# Mutations in a minibinder against a HIT domain-containing protein

The binder covered a mostly helical surface of a HIT domain-containing protein from Pseudomonadaceae, where nonpolar side chains lie among polar and charged ones. The 94-residue minibinder met this surface with its fourth helix and the loop after its first.

Target sequence: MSARTIYSGKHIVISHCRDCDIPGYMIISLKRKIFKLEELSSTESAELMKGLAFTERALNTLFSPEKIYIMRISELNHELHFHVFPRYASVTKLYLAEHNERIIDGPFFFSWTRKKFSSSQPEPTQEVLNAQSILTETLNSYFSQSL

Starting binder: SRKRTVEEQVQAAQNAFKDPVLGGGKELSPAIVELIRRIYRAEEASDANGGDAASIEEARQALEELRAALEPEQQGALFHPNATLLRRERRAQQ

Modelled complex:
């Protein structure tokens, strides 16, 4: 298991983002090397959808983000994966202050946040490790109960 | 694997508020710290009494008061006490 792995299932892996230090920013990927949604088997599709729903639930229950962005972008890594990105009120406040804005431009907020909080270290910070530990426990429980 | 005292858990929860993303980088007032302490005292009492309903409800009440007392920028730092209560609720269902 890598230092960023949060949950490893039969078909999916859920990891903390390696490039951005926002605690709870997760990446959901497949264990099989696939590139398109149409390549998913029905069991892979079911587990992927559970992963998306359970990461959203875990974030909302534990960290109270204002929004959760779920995105497929694939500009650098072409293998199928999803971003599960929490927008916290603290970061919203910083964004609005820096741009003298009253509303959020979601795509720009996401790109700005990744730059502003880009990871400078290969090892996770303690805050990331603490978030990972609690998310691992919570996701293991969610998947166990869902059969 | 029983190493954390109430005060150690309070300190871990307090440290989360120093994180600029999760807690807004803010020091907590003594009143807020006492709400955090109430949660973990109630959890300790619950452990001693086999998960009794009164101790679980005290922890839930203290967490609601804490959540209401915090600013929006601080809510992400509640993940420690949120996780603690979630574990208790799961155990009660099993």
């Amino acid at each position: 298991m890598s230092a960023r792995t949060i949950y490893s299932g039969k078909h999916i892996v859920i990891s903390h983002c390696r490039d951005c230090d926002i605690p709870g920013y997760m990446i959901i990927s497949l264990k099989r090397k696939i590139f398109k949604l149409e390549e998913l088997s029905s069991t892979e599709s079911a587990e992927l959808m559970k992963g998306l729903a359970f990461t959203e639930r875990a974030l909302n229950t534990l960290f109270s983000p204002e929004k959760i962005y779920i995105m497929r972008i694939s500009e650098l890594n072409h293998e199928l994966h999803f971003h599960v990105f929490p927008r916290y009120a603290s970061v919203t406040k910083l964004y609005l202050a820096e741009h003298n804005e009253r509303i959020i431009d979601g795509p720009f907020f996401f790109s700005w946040t990744r730059k502003k909080f880009s990871s400078s270290q290969p090892e996770p910070t303690q805050e990331v490790l603490n978030a990972q530990s609690i998310l691992t426990e919570t996701l293991n429980s969610y998947f166990s109960q869902s059969l | 694997s029983r190493k954390r005292t109430v005060e150690e858990q309070v300190q871990a929860a307090q440290n989360a508020f120093k994180d600029p993303v999760l807690g807004g980088g803010k020091e907590l007032s003594p009143a807020i710290v006492e709400l955090i302490r109430r949660i973990y005292r109630a959890e300790e009492a619950s452990d001693a009494n086999g998960g009794d309903a009164a101790s679980i409800e005290e922890a839930r009440q203290a967490l609601e008061e804490l959540r209401a007392a915090l600013e929006p920028e601080q809510q992400g730092a509640l993940f420690h006490p949120n996780a603690t209560l979630l574990r208790r609720e799961r155990r009660a269902q099993q």

Nothing was measured in the lab: all structures were predicted, and each effect was called from a model's assessment of the interface. Every variant was compared with the template, the best design up to that point. Mutations always refer to the binder.

## R87N

R87, on helix 4, formed a salt bridge with target E137. Computed binding went down sharply with R87N, and the model could not place the binder reliably. Asparagine is shorter and neutral, so losing the charge pair was the likely cause.

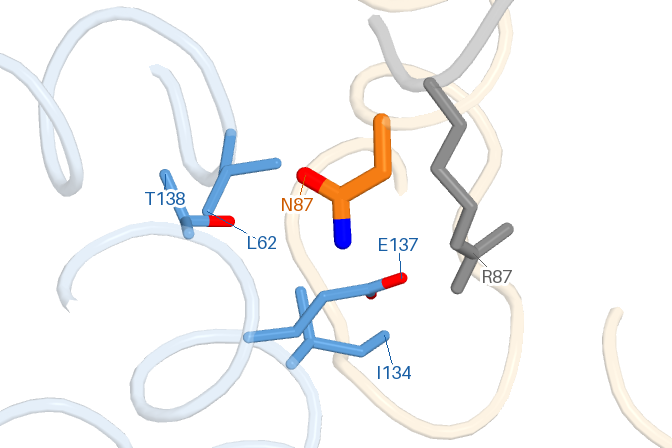
R87N overlaid on the template's pose near target I134 and E137, with the old side chain gray, the new one orange and target residues blue. In every panel, a dashed line is a polar contact in that particular model; the text follows the consensus of the predictions, so the two can differ.

## G76I+F79Y+R90T

On helix 4, G76 grazed target L62 and F63, while R90 hydrogen-bonded to target S141. F79 lay against target L62, F63, N130 and I134, with a backbone hydrogen bond to L62. Together the mutations caused a large drop in computed binding and left the pose uncertain. Added bulk at 76 and 79 or shorter reach at 90 could have been responsible.

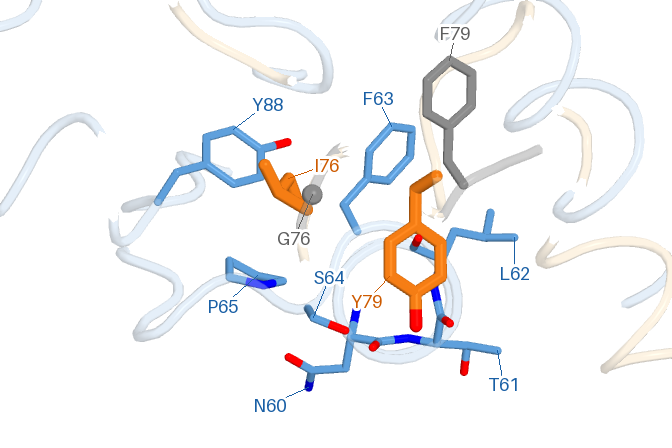
F79Y and G76I overlaid on the template's pose near target L62 and F63.

## Q75M

Q75, on helix 4, made only marginal contact with target F63 and S64. With methionine there, computed binding fell steeply and no dependable complex emerged. Such faint contacts did not explain the loss.

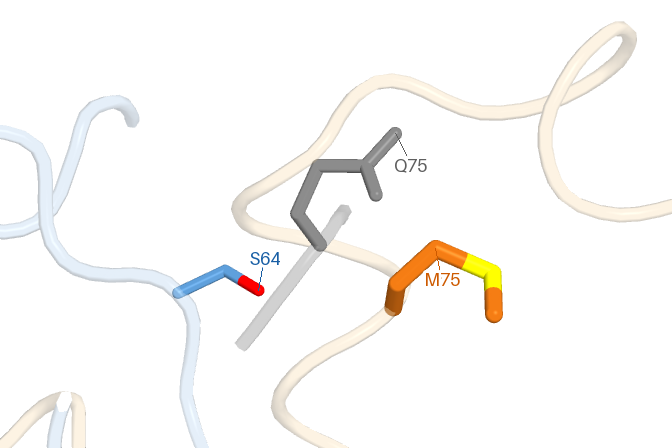
Q75M overlaid on the template's pose near target S64.

## L86H

L86, on helix 4, rested against target T61. Histidine sent computed binding far down, with no settled binding position. A rigid, polar ring may have suited this spot less than a nonpolar chain.

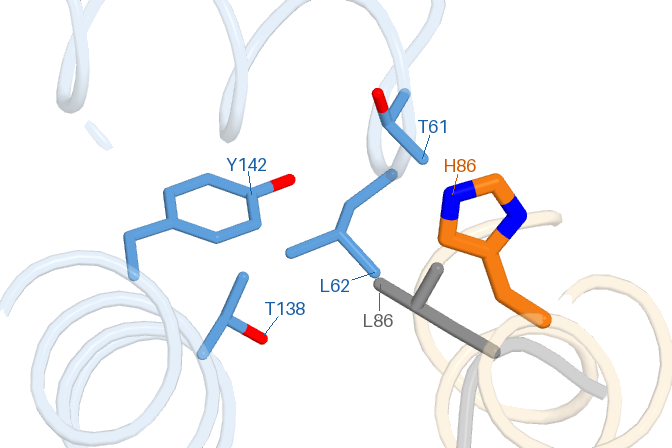
L86H overlaid on the template's pose near target T61, L62 and T138.

## Q75D

Here the glutamine bordering target F63 and S64 became a shorter, negative aspartate. Computed binding again went down sharply, and the pose was unreliable. Aspartate favors helices poorly, but methionine favors them, so no simple cause covered both results.

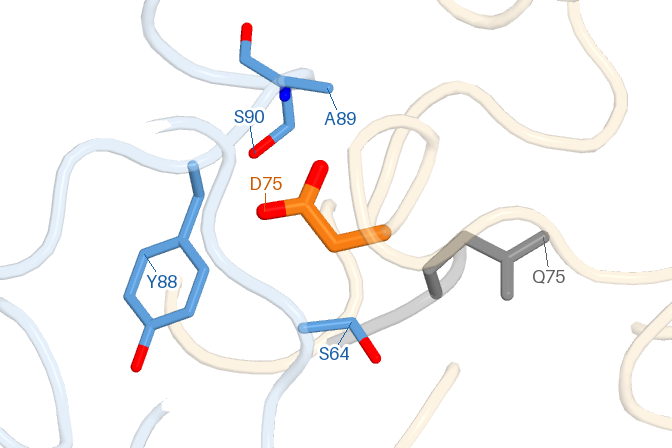
Q75D overlaid on the template's pose near target S64 and Y88.

## E73K+G76V+H80T

E73, on helix 4, contacted target S90 and formed a salt bridge with target K93. G76 skimmed target L62 and F63, and H80 skimmed target N130 and I134. The variant lost much of its computed binding and could not be positioned with confidence. Repulsion between the new lysine and target K93 was plausible, though not tested alone.

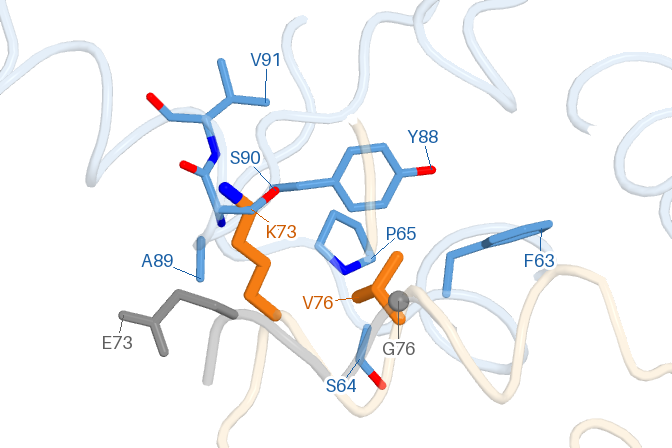
E73K and G76V overlaid on the template's pose near target F63 and S90.

## L78G+F79L+Q94R

L78 brushed target L62, F79 sat among target L62, F63, N130 and I134, and the terminal Q94 brushed target Q145. Computed binding went far down, leaving no trustworthy pose. Glycine may have loosened helix 4, or leucine may have fitted the F79 site poorly.

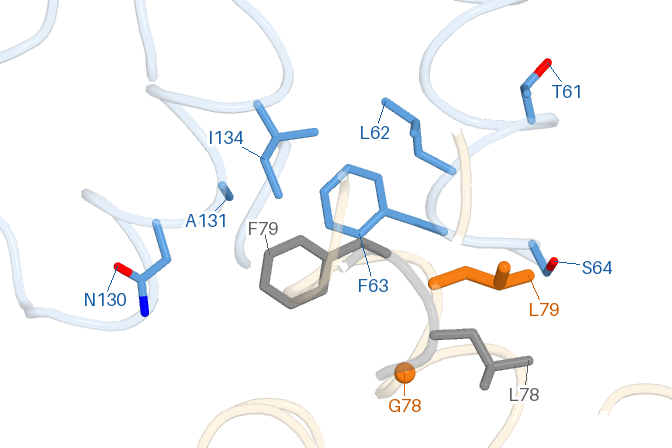
F79L and L78G overlaid on the template's pose near target L62, F63 and I134.

## L22Y+N82F+R87E

Loop residue L22 nestled against target P23, F63 and Y88. N82, on helix 4, hydrogen-bonded to the backbone of target T61 and L62, and R87 paired with target E137. A steep fall in computed binding followed, and the pose was unresolved. Crowding at 22, lost hydrogen bonds at 82 and like charges at 87 were all possible causes.

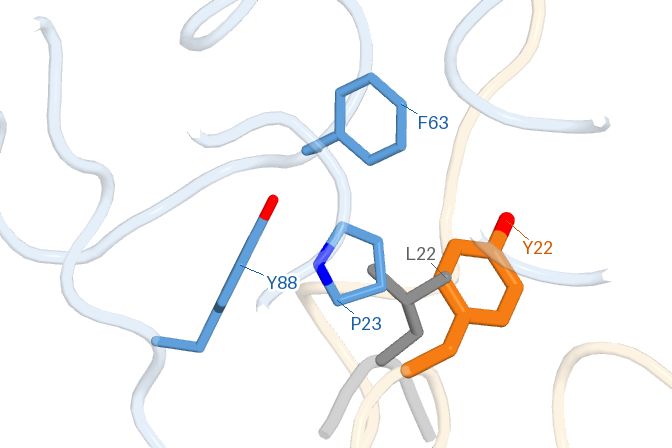
L22Y overlaid on the template's pose near target P23, F63 and Y88.

## G24Q+L78A+N82L

Loop residue G24 lightly touched target S90, L78 lightly touched target L62, and N82 bonded to the backbone of target T61 and L62. Computed binding went down by a wide margin. Q24 grazed target S90 and K93, and A78 made no lasting contact. L82 still met target L62 but could not hydrogen-bond through its side chain, and binder F79 lost its hold on L62, both probably contributing.

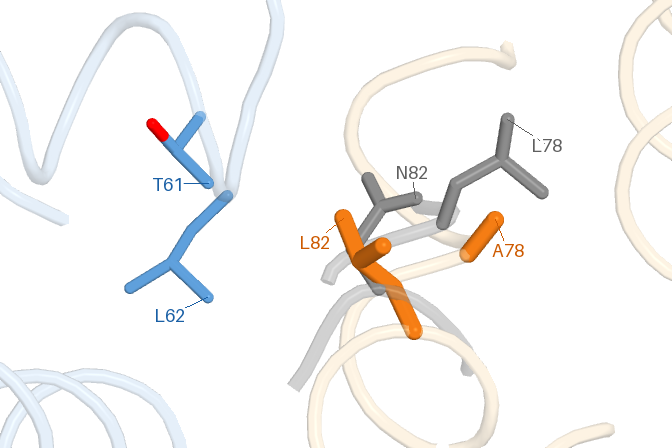
N82L and L78A beside target T61 and L62.

## L78K

L78, on helix 4, had only a glancing contact with target L62. Lysine brought computed binding far down and made the placement uncertain. That contact hardly explained the result; the leucine may instead have supported the binder's own fold.

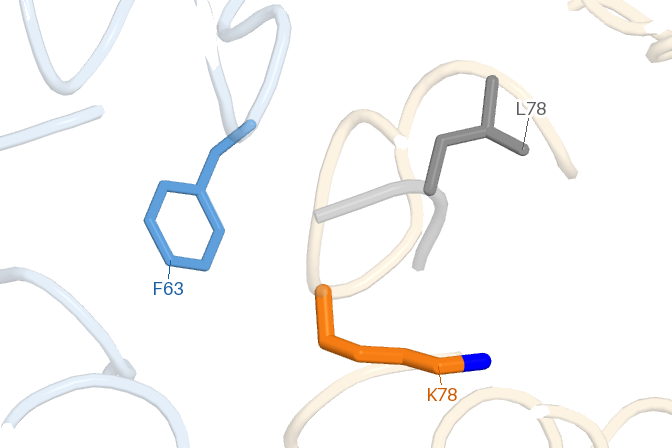
L78K overlaid on the template's pose near target F63.

## R90A

R90 lay against target S141 and hydrogen-bonded to it. Trimming it to alanine lowered computed binding greatly, and no reliable pose remained. A methyl group was probably too short to reach this part of the target.

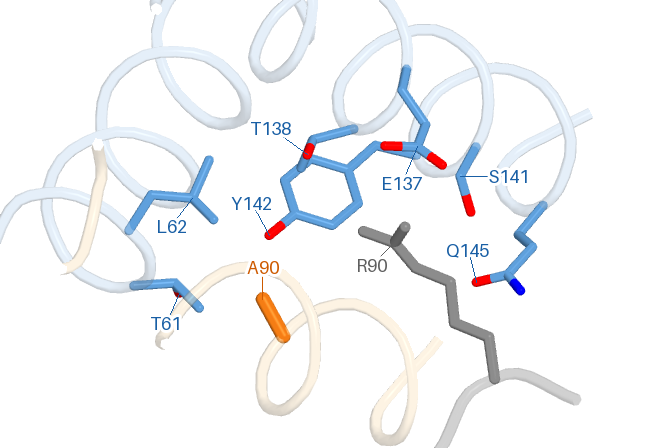
R90A overlaid on the template's pose near target E137, S141 and Y142.

## F79M

F79 sat against target L62, F63, N130 and I134. With methionine, computed binding went up, and this variant became the template. M79 gave up the contact and backbone bond with target L62, kept the other neighbors and reached target A131. Binder R90 also gained a salt bridge with target E137. The flexible, unbranched chain probably followed this surface better than a rigid ring.

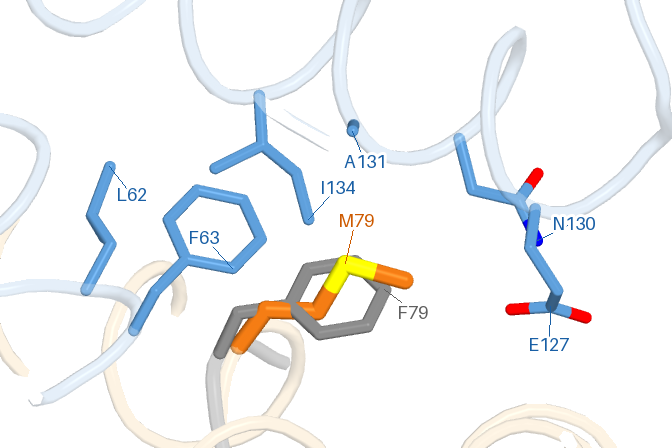
F79M among target F63, N130, A131 and I134.

## H80Q+R87N+R90S

In the new template, H80 rested on target N130 and I134. Both arginines formed salt bridges with target E137, and R90 also contacted target S141. Computed binding dropped heavily. Q80 kept only target I134, while N87 hydrogen-bonded to target E137 and S90 to target Q145. These neutral bonds apparently did not make up for the lost charge pairs and reach.

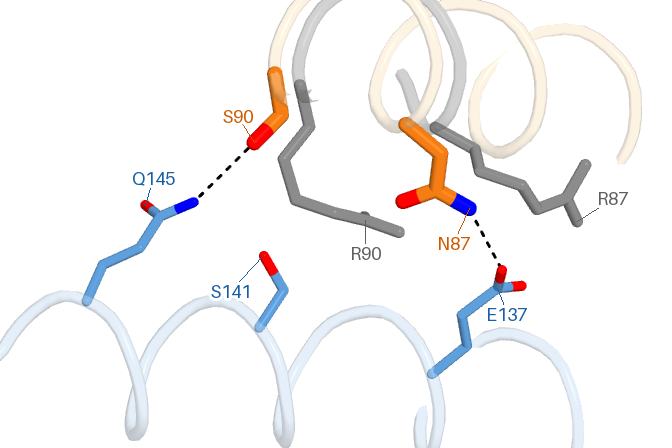
R90S and R87N near target E137, S141 and Q145.

## R2K+A16N+V33L

R2, near the N terminus, and V33, on helix 2, had no persistent target contact; A16, on helix 1, grazed target E127. This combination pushed computed binding far down. N16 grazed target N130 instead, and the other two stayed off the interface. Binder L22 lost target Y88 and binder D19 neared the like-charged target E127, suggesting an indirect shift of the loop.

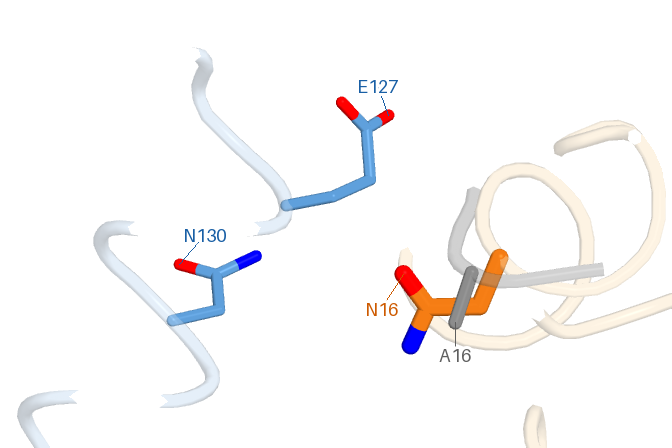
A16N near target E127 and N130.

## H80L+R88L+R90M

H80 contacted target N130 and I134, R88 on helix 4 had no steady partner, and R90 met target E137 and S141. Computed binding rose, and all three mutations entered the template. L80 only skimmed the target and L88 stayed clear, while M90 exchanged the salt bridge for packing against target S141 and Y142. Binder M79, L86 and R87 gained contact with target E127, T138 and E137, respectively. Helix 4 may have seated more closely, although no single mutation could be credited.

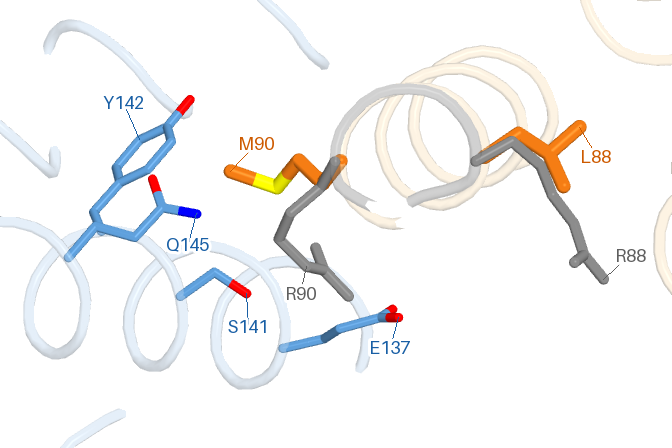
R90M and R88L with target E137, S141 and Y142.

## M79T

M79 now spanned target F63, E127, N130, A131 and I134. Computed binding went down with threonine. T79 retained only target F63, and binder L86 lost target T138. The short, branched side chain evidently could not cover the same surface.

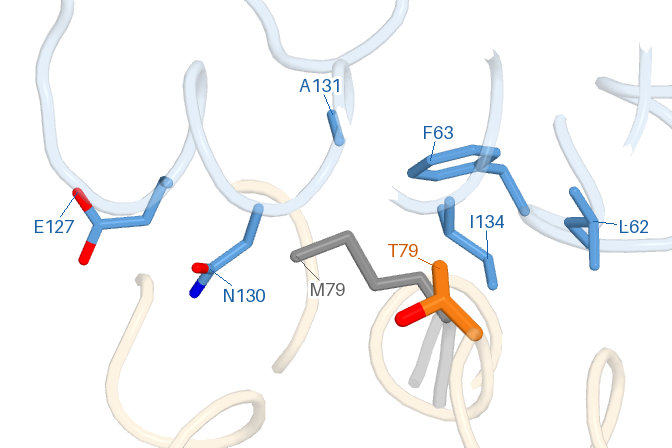
M79T near target F63, A131 and I134.

## L22A

L22 lay against target P23, F63, Y88 and E127. Alanine produced a large fall in computed binding. A22 held no lasting target contact, and binder M79 lost target A131. The leucine probably anchored the loop by filling this largely nonpolar patch.

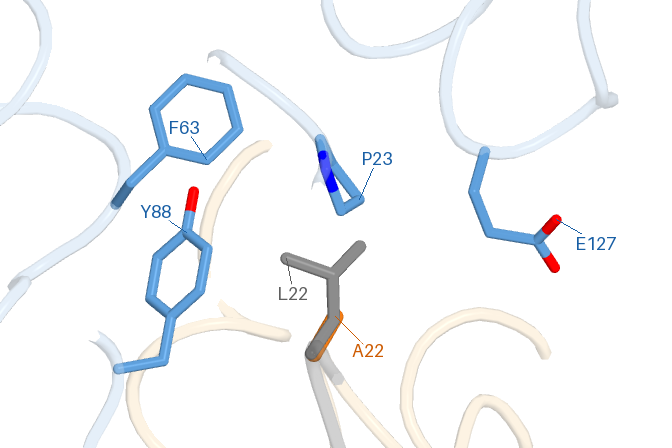
L22A near target P23, F63 and Y88.

## L80I+N82I+L86S

L80 skimmed target N130 and I134, N82 hydrogen-bonded to the backbone of target L62, and L86 rested on target T138. Computed binding ended far below the template's. I80 packed against target I134, but I82 touched target L62 without the hydrogen bond, and S86 left the interface. Binder M90 also lost target Y142. These losses likely outweighed the added packing.

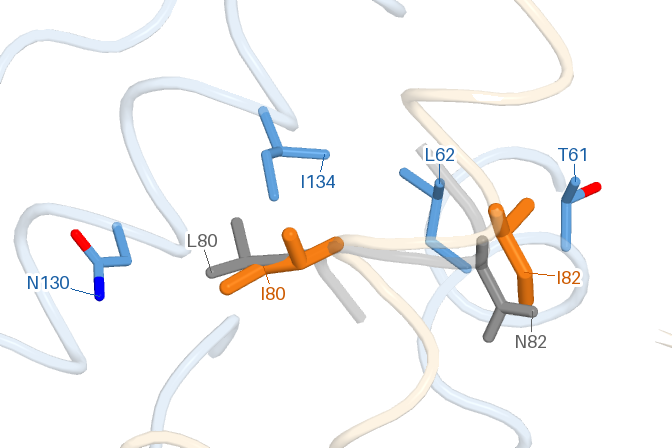
N82I and L80I near target L62 and I134.

## The resulting design and the target's preferences

The best design carried F79M+H80L+R88L+R90M. Its computed binding was far above that of the start, and its interface was predicted with confidence.

Final binder: SRKRTVEEQVQAAQNAFKDPVLGGGKELSPAIVELIRRIYRAEEASDANGGDAASIEEARQALEELRAALEPEQQGALMLPNATLLRLEMRAQQ

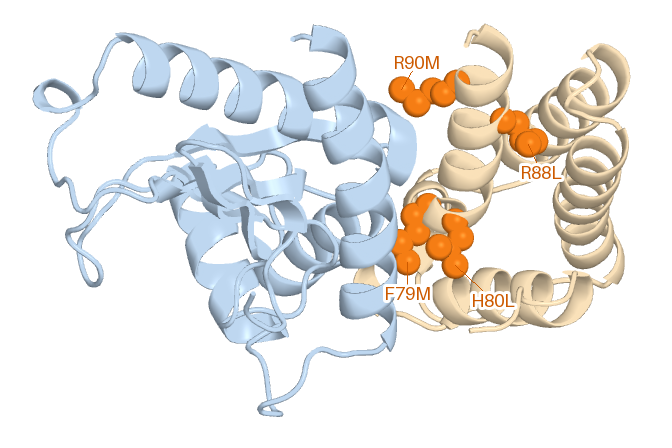
The final complex, with the target pale blue, the binder pale orange and side chains that differ from the start as orange spheres.

The predictions favored nonpolar coverage from both the loop and helix 4. In the loop, leucine at binder position 22 suited target P23, F63 and Y88, beside V21, a major contact that was never varied. On the helix, they favored a long, flexible methionine at 79 against target F63, A131 and I134, and leucine at 86 against target T138. Position 90 appeared to need a long side chain reaching target S141, with methionine favored as part of a combination.

The preferred polar partners were arginine at 87 for target E137 and, on evidence from combined mutations only, asparagine at 82 for the backbone of target L62 and glutamate at 73 near target K93. The predictions argued against short side chains at 22, 79, 87 and 90, polar ones at 86, and like charges facing target E137 or K93. They also favored keeping binder Q75 and L78, even though both had little contact with the target.